# Editing a minibinder for a YlbF family regulator

The target is a YlbF family regulator from Verrucomicrobiota. Its site is a helical surface that mixes aromatic and aliphatic side chains with charged and polar ones. A 92-residue minibinder meets it with two helices and the loop between them.

Target sequence: MSLIIGVDDEEMPKVDLGEKIRELCEALADDDNVIAARRRVERFLSDSDATASYAKLVEKSEALQRQEMSGTPITEEDAKAFEDLRRNTLTEPAVQSFMEARGMLQEIESFIMAYVSRTLELGRVPSEKELTSGSGGGGGGGCGEGCGCH

Starting binder: RFIREIAVDFALDFLKFALKYFPRNPNGKEVVKRFLKLLVEFAKEYSSDDDDIKRLDDLLKKFEEALENKDSDLAFEAAKELYDLIKKIIRR

All structures and outcomes here are computed, and none has been checked by experiment. Each variant is compared with the baseline, the best design so far.

## 1. Position 35

Is histidine in place of the binder's Phe35 worth having? Probably, yes: a gain in binding is predicted. From helix 2, phenylalanine rests against target Tyr54 and Ala55, while the smaller, more polar histidine keeps only Ala55. Elsewhere, binder Arg4 gains a hydrogen bond to target Gln65, so the benefit may be indirect. This variant becomes the baseline.

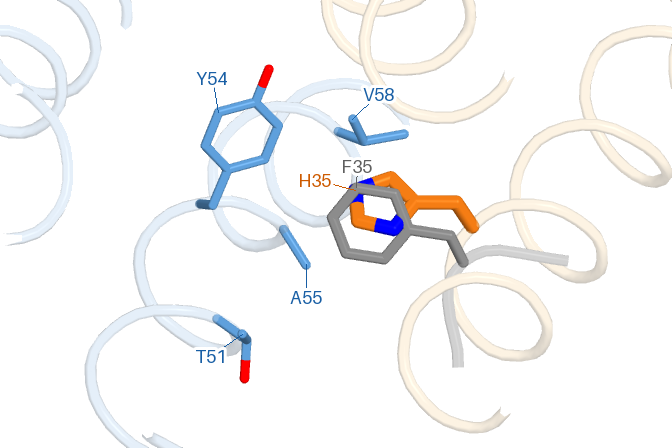
Histidine (orange) in place of binder Phe35 (gray), with target Thr51, Tyr54, Ala55 and Val58 in blue. In every panel, a dashed line is a polar contact in that particular model; only those that persist from model to model count as bonds in the text.

## 2. Positions 4 and 45

Do lysine in place of Arg4 and glutamine in place of Glu45 give the binder better affinity? No, predicted affinity is about equal. On helix 1, Lys4 loses arginine's hydrogen bond to target Gln65, while on helix 2, Gln45 adds one to target Glu62. The changes may offset each other, and neither is kept.

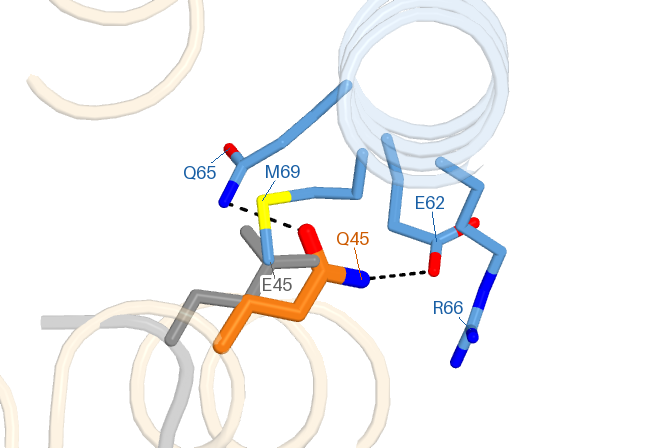
Glutamine in place of binder Glu45, with target Glu62, Gln65, Arg66 and Met69.

## 3. Positions 20 and 34

Are leucine in place of binder Lys20 and proline in place of Arg34 likely to harm binding? Yes, the prediction is far worse, with no reliable placement of the binder. In the baseline, these residues form salt bridges to target Glu109 and Glu59, respectively. Both charges disappear, and proline may also distort helix 2, so the blame cannot be divided.

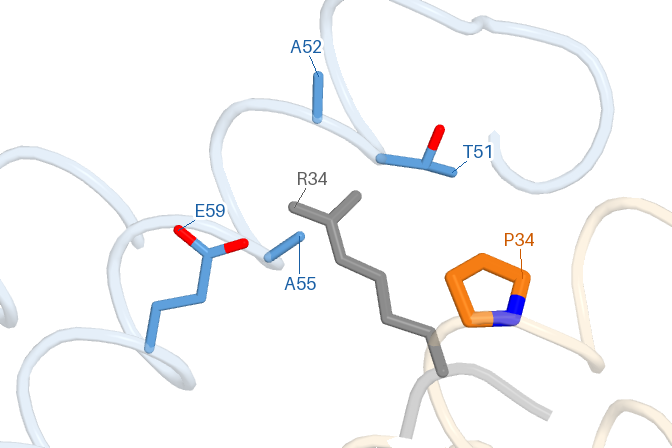
Proline in place of binder Arg34, with target Ala52, Ala55 and Glu59.

## 4. Position 7

True or false: glutamate in place of Ala7 would boost the binder's affinity. False; predicted affinity drops sharply. This helix 1 alanine only grazes target Leu57, Val58, Ser61 and Phe82. Glutamate presses against Ser61 and Phe82 and forms a salt bridge with target Arg86, but binder Ile3 and Ile6 lose contacts. A long, charged side chain probably crowds this spot.

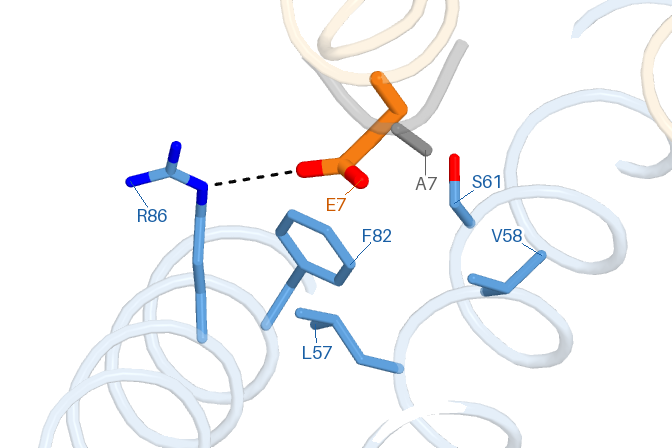
Glutamate in place of binder Ala7, with target Ser61, Phe82 and Arg86.

## 5. Position 13

With alanine in place of Asp13, the binder binds about as well as the baseline. True or false? True, according to the prediction. Either residue merely brushes target Arg102 from helix 1, so there seems to be little to lose. The baseline stands.

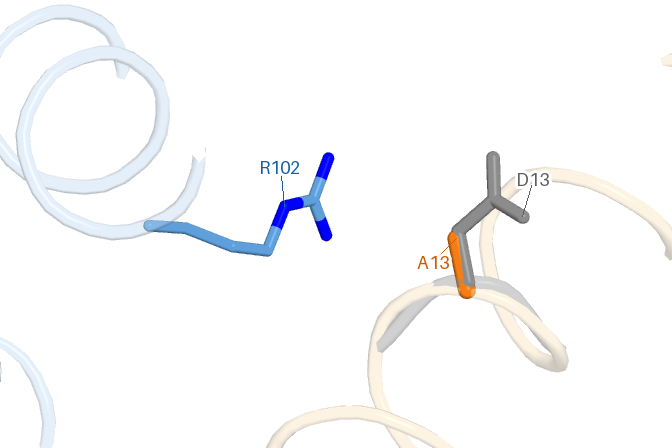
Alanine in place of binder Asp13, with target Arg102.

## 6. Position 10

Would proline in place of binder Phe10 pay off? Probably not; binding is predicted to fall steeply. The phenylalanine lies against target Tyr54, Leu57 and Leu90. Proline keeps a backbone hydrogen bond to Tyr54 but gives up that packing. Lacking an amide hydrogen, it may also unsettle helix 1.

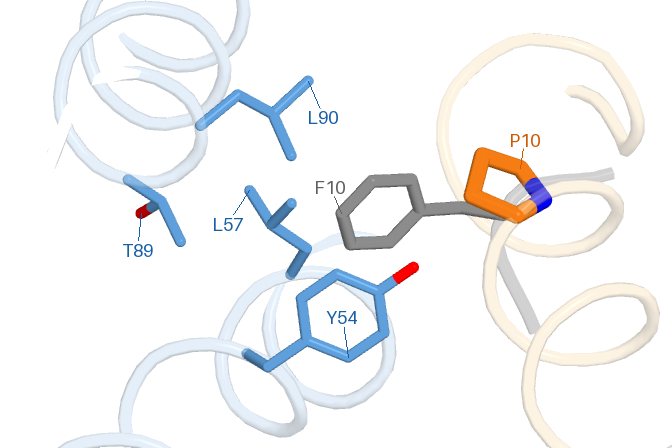
Proline in place of binder Phe10, with target Tyr54, Leu57 and Leu90.

## 7. Position 17

Does methionine in place of binder Phe17 improve on the baseline? No, expected affinity is far poorer. The ring on helix 1 nestles among target Val41, Phe98, Arg102, Leu105 and Gln106. With methionine, no dependable bound structure emerges, which suggests that a flexible hydrophobic chain cannot stand in for a broad, rigid ring.

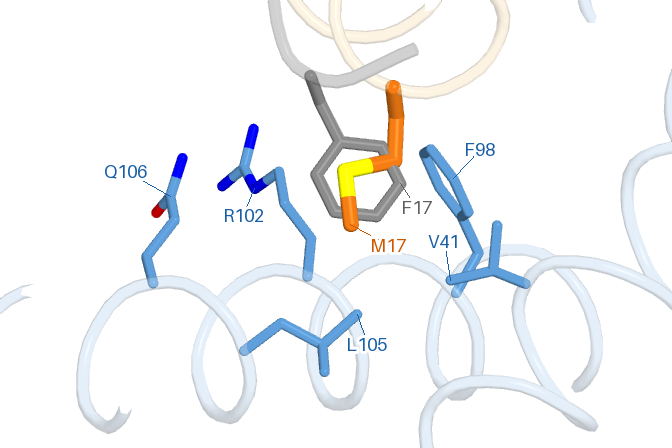
Methionine in place of binder Phe17, with target Val41, Phe98, Arg102, Leu105 and Gln106.

## 8. Position 11

Is glycine in place of binder Ala11 likely to hurt binding? No, it is predicted to be neutral. Removing the methyl group from this helix 1 position reduces its packing on target Val58 to a faint touch. That contact apparently contributes little, and the baseline keeps alanine.

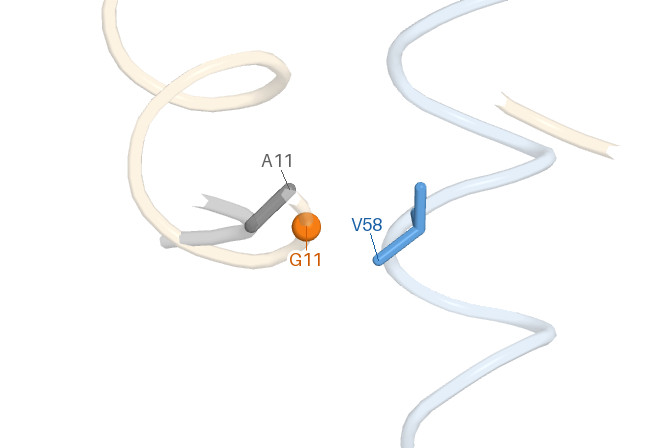
Glycine in place of binder Ala11, with target Val58.

## 9. Positions 10 and 14

True or false: leucine in place of Phe10 and valine in place of Phe14 would raise the binder's affinity. False; computed affinity goes far down. Leu10 still meets target Tyr54 and Leu90 but loses Leu57 and the backbone hydrogen bond to Tyr54. Val14 keeps target Tyr54 and Phe98 and trades Leu45 for Phe44. These smaller helix 1 side chains probably fill the hydrophobic surface less well, though their separate effects are unknown.

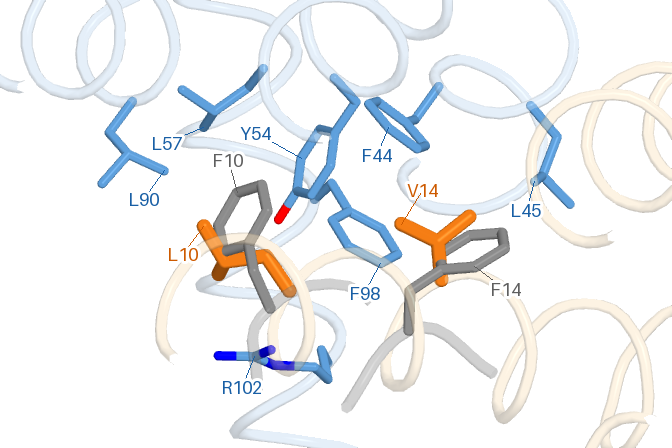
Leucine and valine in place of binder Phe10 and Phe14, with target Phe44, Leu45, Tyr54, Leu57, Leu90 and Phe98.

## 10. Positions 22 and 45

A binder with serine in place of Phe22 and glutamine in place of Glu45 roughly matches the baseline. True or false? False; it is predicted to bind far worse, and its position on the target becomes uncertain.

In the baseline, Phe22 reaches from the loop to target Arg38, Val41, Glu42, Leu45 and Leu105, while binder Glu45 hydrogen-bonds to target Gln65. Since Gln45 is tolerated in variant 2, losing the ring is the likelier cause, although serine is not tested alone.

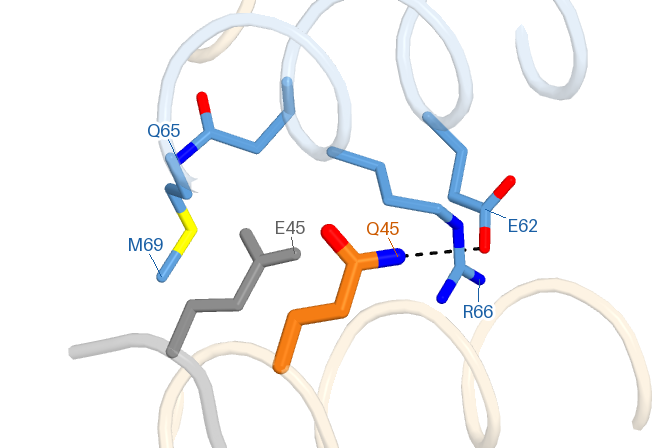
Glutamine in place of binder Glu45, with target Glu62, Gln65, Arg66 and Met69.

## 11. Positions 1 and 6

Are serine in place of binder Arg1 and tyrosine in place of Ile6 worthwhile? Probably, yes: stronger binding is predicted. Neither residue at the binder's N-terminus holds a lasting contact with the target. On helix 1, the baseline's Ile6 touches target Phe82, whereas tyrosine spans Phe82 and Arg86. The broader ring may help, but the edits are not tested separately. Although binder Phe10 loses its backbone hydrogen bond, this variant becomes the baseline.

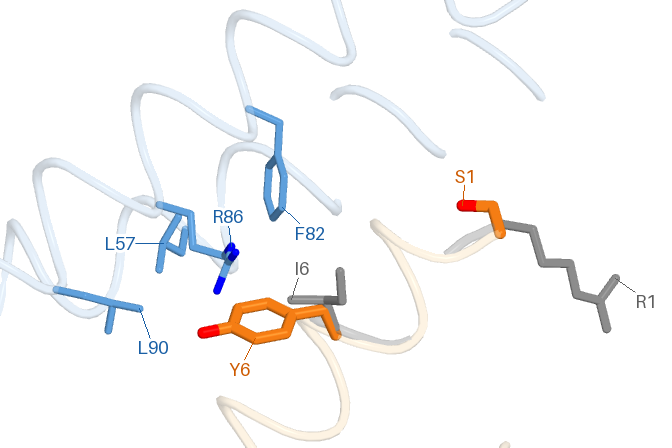
Tyrosine in place of binder Ile6 and serine in place of Arg1, with target Leu57, Phe82, Arg86 and Leu90.

## 12. Position 38

Does valine in place of Leu38 give the binder better affinity? No, modelled affinity is about the same. Both sit against target Val58 and Glu59 from helix 2, and valine also meets Glu62. With contacts elsewhere both gained and lost, the smaller side chain seems an even trade. Leucine stays.

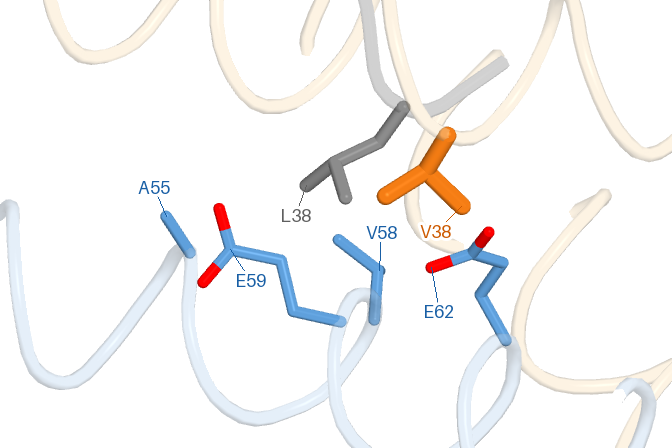
Valine in place of binder Leu38, with target Val58, Glu59 and Glu62.

## 13. Positions 17 and 28

Are alanine in place of binder Phe17 and valine in place of Gly28 likely to be harmful? Yes, a large loss of binding is predicted. Ala17 retains target Phe98 and Arg102 but no longer reaches Val41, Leu105 or Gln106. On helix 2, Val28 leans on target Leu45, which glycine hardly reaches. The missing ring is a plausible cause, given variant 7, but valine may contribute too.

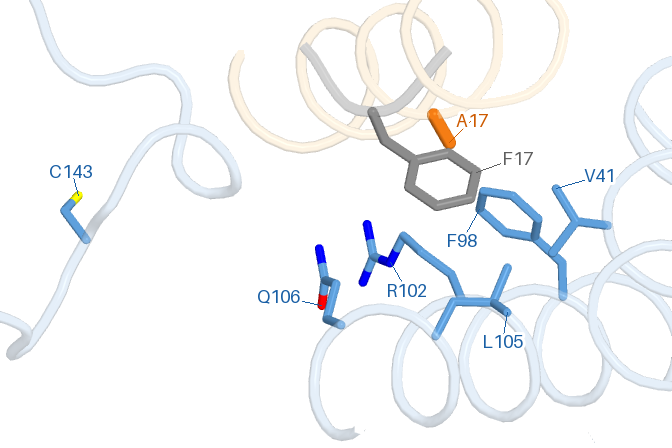
Alanine in place of binder Phe17, with target Val41, Phe98, Arg102, Leu105 and Gln106.

## 14. Arginine at position 20

True or false: arginine in place of Lys20 would boost the binder's affinity. False; predicted affinity falls a long way. Both residues form a salt bridge from helix 1 to target Glu109, and packing shifts elsewhere. The contacts do not explain a loss this large.

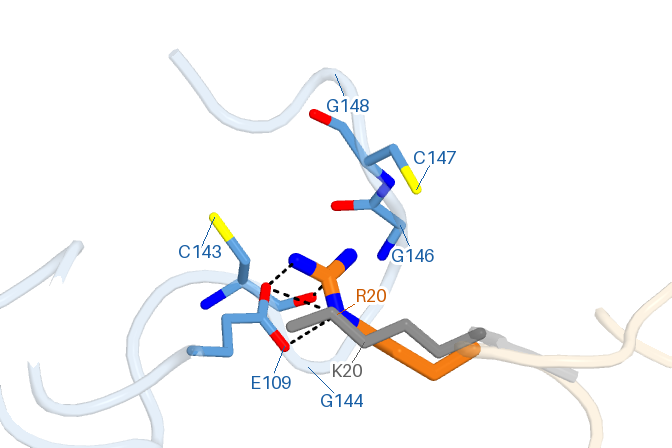
Arginine in place of binder Lys20, with target Glu109, Cys143 and Cys147.

## 15. Asparagine at position 20

With asparagine in place of Lys20, the binder is about level with the baseline. True or false? False; much weaker binding is expected. The short, neutral side chain loses the salt bridge to target Glu109 and finds no stable partner. Since arginine keeps that bridge and also fares badly, lysine's shape may matter along with its charge.

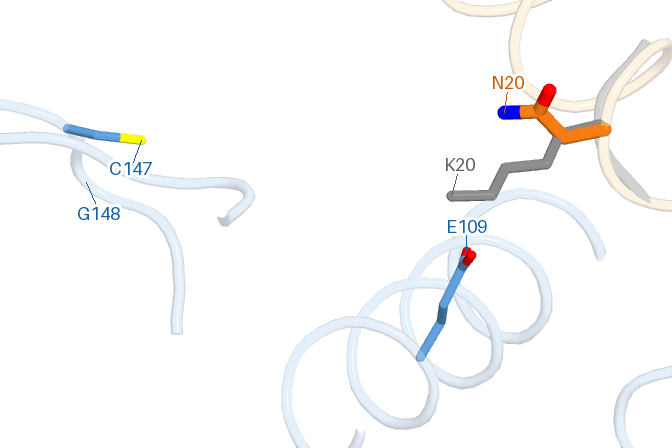
Asparagine in place of binder Lys20, with target Glu109, Cys147 and Gly148.

## What this target wants from a binder

The best design overall is variant 11, which carries Ser1, Tyr6 and His35. It is predicted to bind better than the starting design, and its interface is modelled with confidence.

Final binder: SFIREYAVDFALDFLKFALKYFPRNPNGKEVVKRHLKLLVEFAKEYSSDDDDIKRLDDLLKKFEEALENKDSDLAFEAAKELYDLIKKIIRR

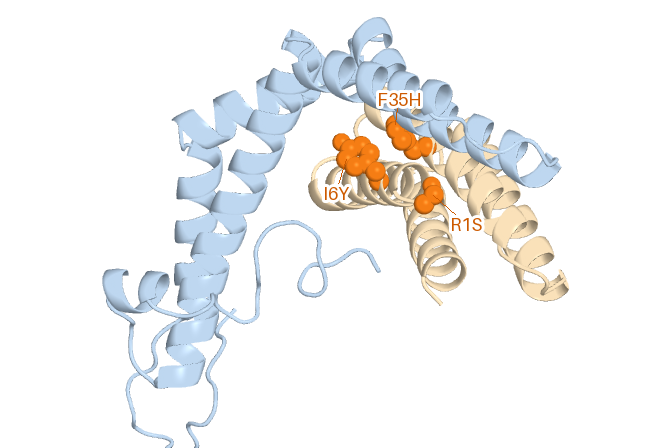
The final complex, with the target pale blue, the binder pale orange and side chains that differ from the start as orange spheres.

The predictions favor a stripe of aromatic rings along the binder's first helix and loop: Phe10 and Phe14 around target Tyr54, Phe17 against target Phe98 and Leu105, and Phe22 by target Val41 and Leu45. The evidence is most direct for Phe17. They also favor lysine at binder position 20, opposite target Glu109, histidine over phenylalanine at 35, and tyrosine at 6 together with serine at 1.

The edits tried at binder positions 11, 13 and 38, and jointly at 4 and 45, make little predicted difference. The changes to avoid appear to be shrinking the rings of the stripe, putting proline in the contact helices, replacing the small Ala7 with glutamate, and swapping out Lys20, even for arginine.